The target is a mobile element protein from Bacillales.

Target sequence: MISWLSPDPHLELIHVSSSSESDSLLLTVQSTLSSVSCPKCNKITSKIHSRYARIIQDLPVSGQPVELHLLSRKWFCDKADCSVRIFTERYEGISANGRRTFRAEELLRKIAFSTSCLAAEKVAHAAHIPVSHDTLLAIVRRTELNPEVSPFPRFG

Starting binder sequence: QNYYFSNKSKKILEELFKLFKEFLKENGLDKEFSEEEIKDSAVQLAKRYENGGDLEKLFKAQLYYFSGADKEDKETIEKYVEKLKKFLEEQ

Modelled complex:
């Protein structure tokens, strides 16, 4: 049994494996919801448009790096007068397009701003959330350019 | 909606779409997914790749998603991962 807690109460762990290359936990997760509300009109839909995988870094568990294999879905809004026809489900703690959970990104940001990016890379590795120095630089630049960026996209 | 892809990413999108269709047909799943859904899945992976994602990991995870938890065929999935790797080496 692993001690991973989902950032979203409806995100279920369905498979656990490990990577021999990185000694990472590979956690396959998906939403338990069989229907969702359209972000524009709030009509409930159960009509899935498509399914795709996302790979997302999370905080380590018991000294092992964690990689989430998130099974994501897009849904149809079939209300005739709604301007939204297709929308992607959203999850607490995970942005629409990010490659890290919010909690993992927050930790990396604190590390990146505490020391040089080369030293920060070594600290992140020792903390079992491996990241390149170039990625840390990108986090710093993204934070400086967009200090209050919303993690949730707007649906039109 | 039109998404702009680089020429390299357009070639990758086309290959992903082709490989997904072949994988699904080989595993008897080609009637479970519409061609539109398969193409959208390829588009999503190509977008993640263009934004710095690891295409081989994304592709492998997608094949597991298509086959379902109780229908995993490790040998067939690895075969298709190798096909993608060879395609990428040629690029």
């Amino acid at each position: 049994m692993i001690s991973w807690l989902s950032p979203d109460p409806h995100l279920e762990l369905i498979h656990v494996s490990s990577s021999s290359e990185s000694d990472s936990l590979l956690l396959t997760v998906q939403s338990t919801l069989s229907s969702v509300s359209c972000p524009k009109c709030n009509k409930i839909t159960s009509k899935i448009h498509s399914r795709y995988a996302r790979i997302i870094q999370d905080l380590p568990v018991s000294g092992q790096p964690v990689e989430l294999h998130l099974l994501s879905r897009k849904w149809f809004c079939d209300k005739a007068d709604c301007s939204v026809r297709i929308f992607t489900e959203r999850y607490e703690g995970i942005s629409a397009n990010g490659r890290r959970t919010f909690r993992a990104e927050e930790l990396l940001r604190k590390i990146a701003f505490s020391t040089s990016c080369l030293a920060a890379e070594k600290v992140a590795h020792a903390a079992h959330i491996p990241v390149s120095h170039d990625t840390l630089l990108a986090i710093v630049r993204r934070t400086e350019l967009n200090p209050e960026v919303s993690p949730f996209p707007r649906f039109g | 909606q039109n998404y702009y892809f680089s020429n390299k990413s357009k070639k990758i999108l086309e290959e992903l779409f082709k490989l997904f269709k072949e994988f699904l047909k080989e595993n008897g799943l080609d009637k479970e997914f519409s061609e539109e859904e398969i193409k959208d899945s390829a588009v999503q992976l190509a977008k993640r790749y263009e934004n710095g994602g690891d295409l081989e990991k994304l592709f492998k995870a997608q094949l597991y998603y298509f086959s379902g938890a109780d229908k995993e065929d490790k040998e067939t999935i690895e075969k298709y991962v190798e096909k993608l790797k060879k395609f990428l080496e040629e690029q």

Every structure and binding effect here is a computed estimate, and none has been measured.

Q: How does predicted affinity change with the binder swap Y65H?

A: It falls sharply from the starting design, which remains the reference, the best design so far. In helix 3, Y65 lies against target R51, Y52 and L71, whereas the histidine design has no reliable modelled pose. A smaller, more polar ring probably covers this aromatic and aliphatic surface poorly.

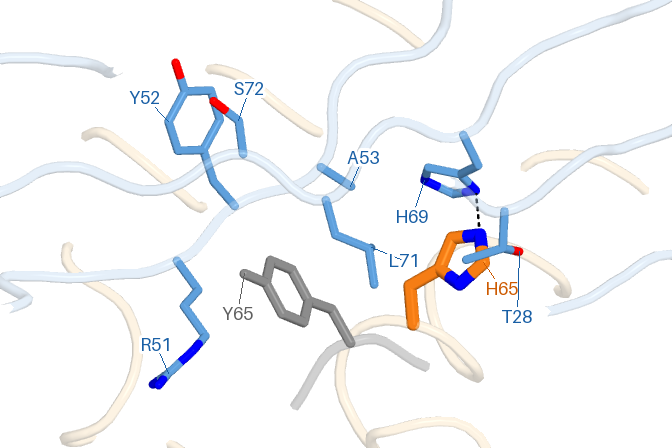
Y65H near target R51, Y52 and L71, with the old side chain gray, the new one orange and target residues blue. In every panel, a dashed line is a polar contact in that particular model; only those that persist from model to model count as bonds in the text.

Q: If F33E, R48S and Q62F were the only differences from the reference, would predicted binding stay the same?

A: No, it would drop steeply, so none is kept. Binder loop residue F33 grazes target R51, while R48 in helix 2 hydrogen-bonds to target Y52 and N97. Q62 in helix 3 hydrogen-bonds to the target backbone at R51 and A53, which phenylalanine cannot do. With the swaps combined and the resulting pose uncertain, no single one can be blamed.

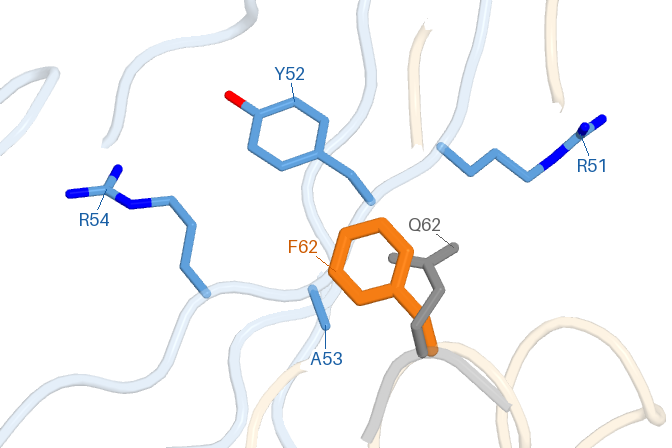
Q62F beside target R51, Y52, A53 and R54, with the variant overlaid on the reference pose.

Q: True or false: with N51Y, the binder is predicted to bind less well than the reference?

A: False; predicted binding is about equal, and the reference stands. Asparagine and tyrosine at this helix 2 position both only brush target R99, so the larger ring seems to find little to grip.

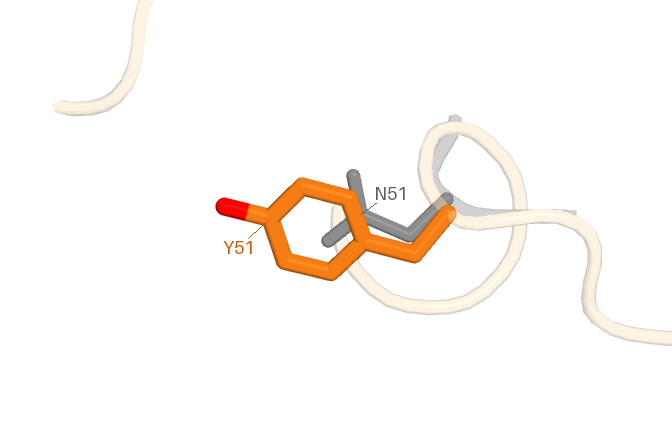
N51Y, with no target residue near enough to be drawn.

Q: Does E37D weaken or strengthen predicted binding?

A: It weakens it greatly and is discarded. From helix 2, E37 rests on target S50 and forms a salt bridge with target R51; with aspartate, the binder cannot be placed confidently. The charge is unchanged but the side chain is one carbon shorter, which suggests that reach matters here.

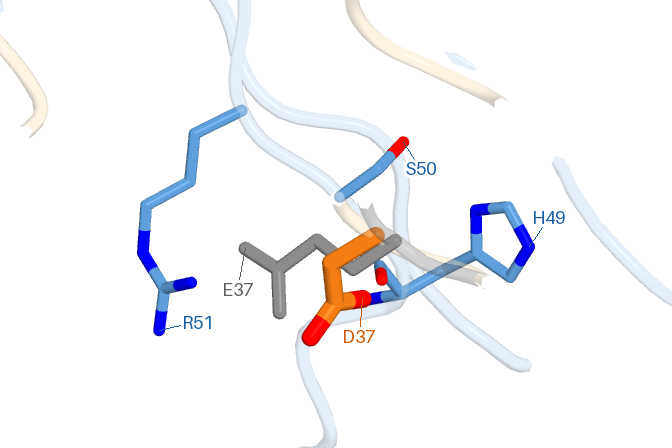
E37D near target H49, S50 and R51, with the variant superimposed on the reference pose.

Q: Would Q44E count as an affinity-maturing swap in the predictions?

A: Yes, predicted affinity improves, and this design becomes the reference. Q44 in helix 2 sits against target Y52. Glutamate keeps that contact and also meets target K74 in a salt bridge. The gain plausibly comes from placing a negative charge beside the lysine with almost no change of shape.

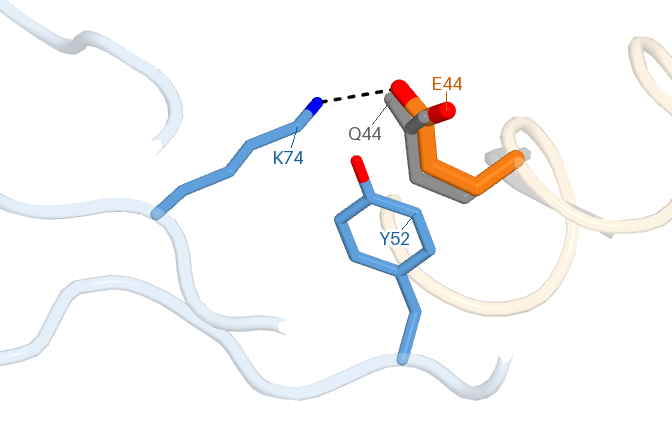
Q44E with target Y52 and K74.

Q: What happens to predicted affinity with E36K, Q62R and Y65F together?

A: It plunges, no dependable pose emerges, and all are dropped. In the reference, E36 in helix 2 hydrogen-bonds to target H49 and pairs with target R85, a charge that lysine would repel. Q62R puts a long, positive side chain where glutamine bonds to the target backbone. Y65F removes the hydroxyl from a tyrosine that now hydrogen-bonds to the backbone of target L71 and S72. Any of these could contribute.

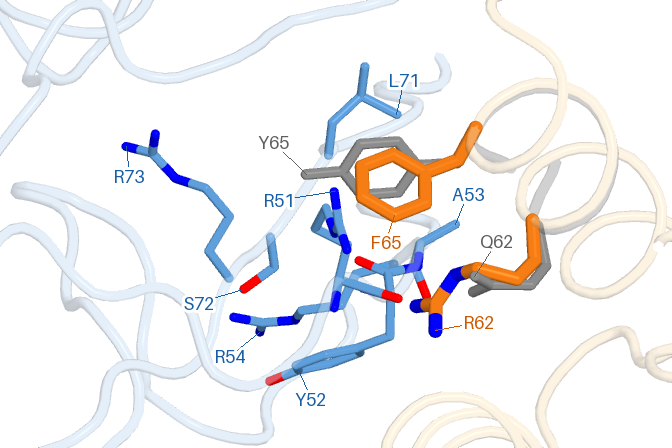
Y65F and Q62R near target R51 to R54 and L71 to R73, with the variant overlaid on the reference pose.

Q: If A61P were the only difference from the reference, would binding be expected to stay the same?

A: No, it would be expected to decrease greatly, so alanine stays. A61 makes only glancing contact with target A53, I55 and H69, yet the proline design has no trustworthy pose. Proline lacks the backbone NH a helix needs, and probably distorts helix 3, which also carries binder Q62 and Y65.

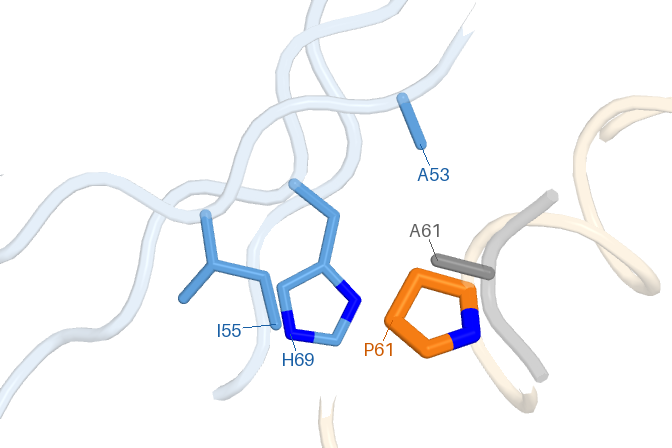
A61P facing target A53, I55 and H69.

Q: True or false: with F33Y, modelled binding falls short of the reference?

A: False; modelled binding is better, and Y33 joins Q44E in the new reference. Phenylalanine in this loop only skims target R51, while tyrosine settles against it. Aromatic rings suit arginine's flat, charged end, and the hydroxyl may favor a closer fit, though no new hydrogen bond appears.

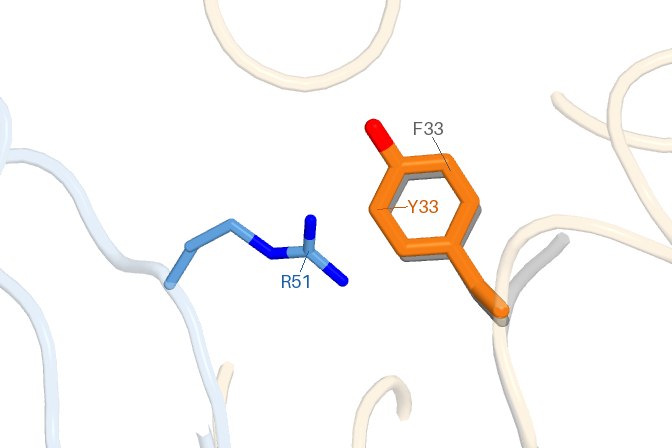
F33Y beside target R51.

Q: Is S41A predicted to weaken or strengthen binding?

A: Neither; the prediction is roughly steady, and serine is retained. S41 in helix 2 hydrogen-bonds to the backbone of target R51, whereas alanine just touches target R51 and Y52. Binder Y33 also loses its packing on that arginine. The contacts do not explain why these losses cost so little.

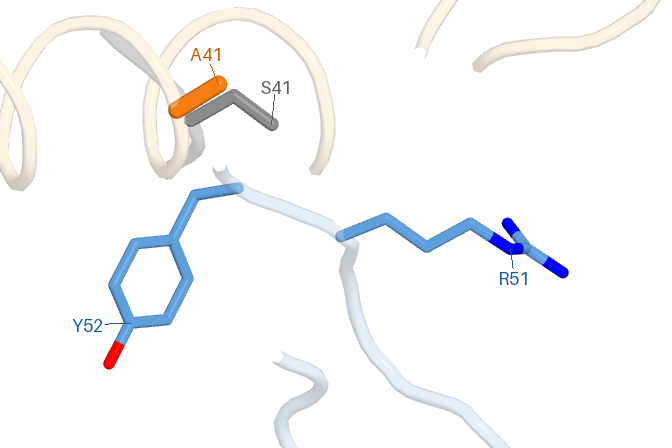
S41A next to target R51 and Y52.

Q: Would L58F be expected to mature affinity?

A: No, it erodes predicted affinity severely and is set aside. L58 in helix 3 nestles against target R54 and I55, and the phenylalanine design finds no convincing pose. Both side chains are hydrophobic, so the likely problem is fitting a wider, rigid ring into leucine's space.

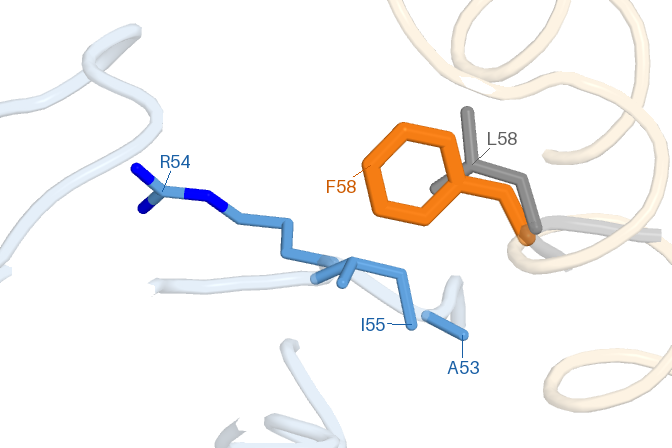
L58F near target A53, R54 and I55, with the variant placed on the reference pose.

Q: How does predicted affinity respond to E44V?

A: It falls, and glutamate stays. E44 contacts target Y52 and forms a salt bridge with target K74. With valine the binder docks differently, bringing this position against target A53, I55 and H69. A short, nonpolar side chain cannot pair with the lysine, and the new contacts apparently do not compensate.

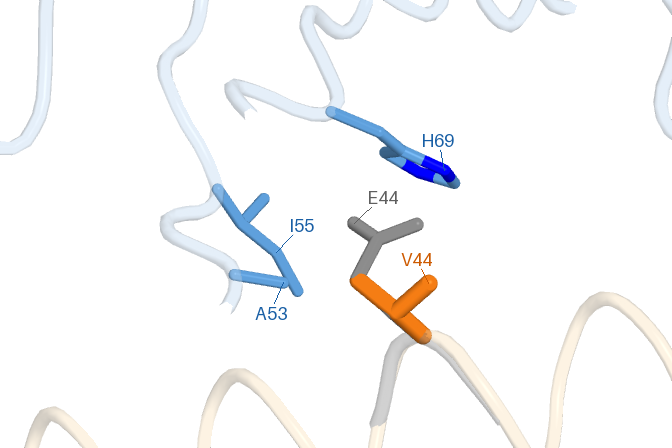
E44V with target A53, I55 and H69, showing the reference binder overlaid on the variant's pose.

Q: If L45F alone separated a design from the reference, would predicted binding be the same?

A: No, it would be much weaker, so leucine remains. L45 in helix 2 lightly touches target Y52 and A53. Phenylalanine presses on target A53, and binder K57 gains contact with target I55. However, binder R48 and Y65 lose their hydrogen bonds to the target backbone at A96 and S72, respectively. The extra bulk may push neighboring contacts out of alignment.

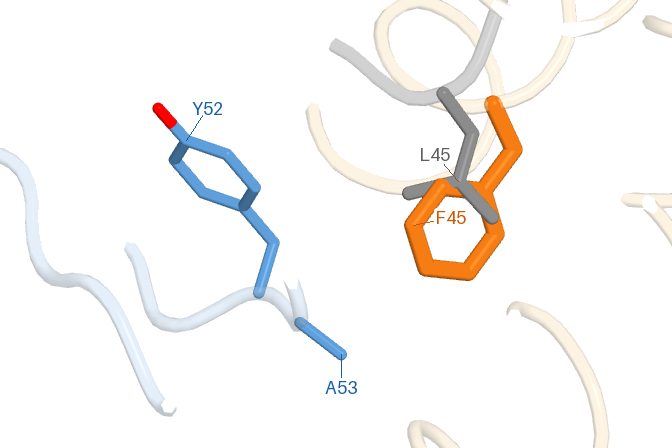
L45F beside target Y52 and A53.

Q: True or false: with E36L, the binder is predicted to hold the target less well than the reference does?

A: True, predicted binding is weaker, and the swap is not adopted. Glutamate's hydrogen bond to target H49 and salt bridge to target R85 both vanish, and leucine makes no lasting target contact. This polar, positive spot appears to offer little to a hydrocarbon side chain.

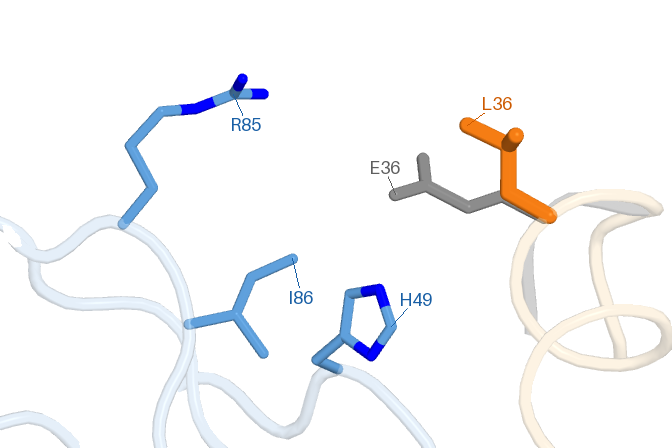
E36L near target H49, R85 and I86.

Q: Do R48Q, G53E and A61T together weaken or strengthen predicted binding?

A: They strengthen it, and all enter the reference. R48 hydrogen-bonds to the backbone of target A96 but lies against the like charge of target R54. Neutral glutamine keeps that packing and bonds to the backbone of target A53 instead. In the loop, binder G53 hardly reaches target R99, while glutamate forms a salt bridge with it and contacts target I55.

In helix 3, threonine replaces alanine's faint contacts with packing on target A53 and H69 and a hydrogen bond to that histidine. Binder K57 and Y65 also gain packing on target I55 and S72, respectively. Charge matching and a closer fit may both help, but no swap is tested alone.

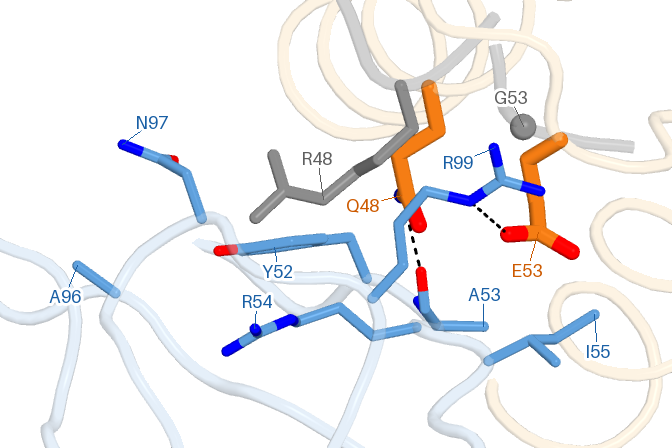
R48Q and G53E near target Y52 to I55, A96, N97 and R99.

Q: Would A69P be considered affinity-maturing in the predictions?

A: No, predicted affinity stays about flat, and the reference is unchanged. A69 grazes target I14, proline has no persistent target contact, and binder Y65 loses its packing on target S72. Unlike position 61, this site lies in a loop, which probably accommodates proline more easily.

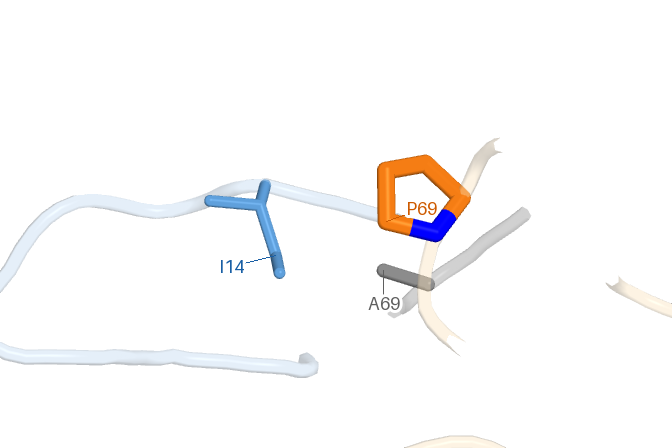
A69P near target I14.

The best design overall carries F33Y, Q44E, R48Q, G53E and A61T. It is predicted to bind far better than the starting design, with a confidently modelled interface.

Final binder sequence: QNYYFSNKSKKILEELFKLFKEFLKENGLDKEYSEEEIKDSAVELAKQYENGEDLEKLFKTQLYYFSGADKEDKETIEKYVEKLKKFLEEQ

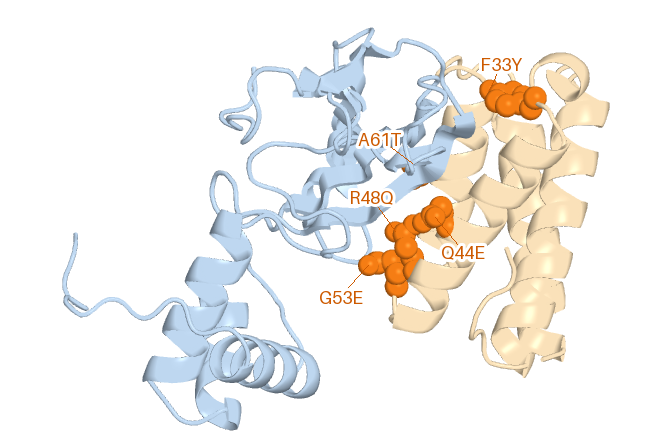
The whole final complex, with the target pale blue, the binder pale orange and side chains that differ from the start as orange spheres.

The predictions favor a binder whose acidic side chains meet this target's positive charges: binder E36 with target R85, E37 with R51, D40 and E44 with K74, and E53 with R99. Position 37 appears to need glutamate's full length. Binder K57 supplies the opposite pairing with target E67.

Along the target strand from R51 to I55, the favored design has tyrosines at binder positions 33 and 65, leucine at 58, and glutamines at 48 and 62 that hydrogen-bond to the backbone. Binder T61 adds a small polar partner for target H69. The support for Q48, E53 and T61 is collective, and Q62 is never changed alone.

The predictions disfavor phenylalanine at binder positions 45 and 58, histidine at 65, proline within helix 3 at 61, and nonpolar replacements for the glutamates at 36 and 44. Binder positions 41, 51 and 69 tolerate the swaps tried, with no predicted gain.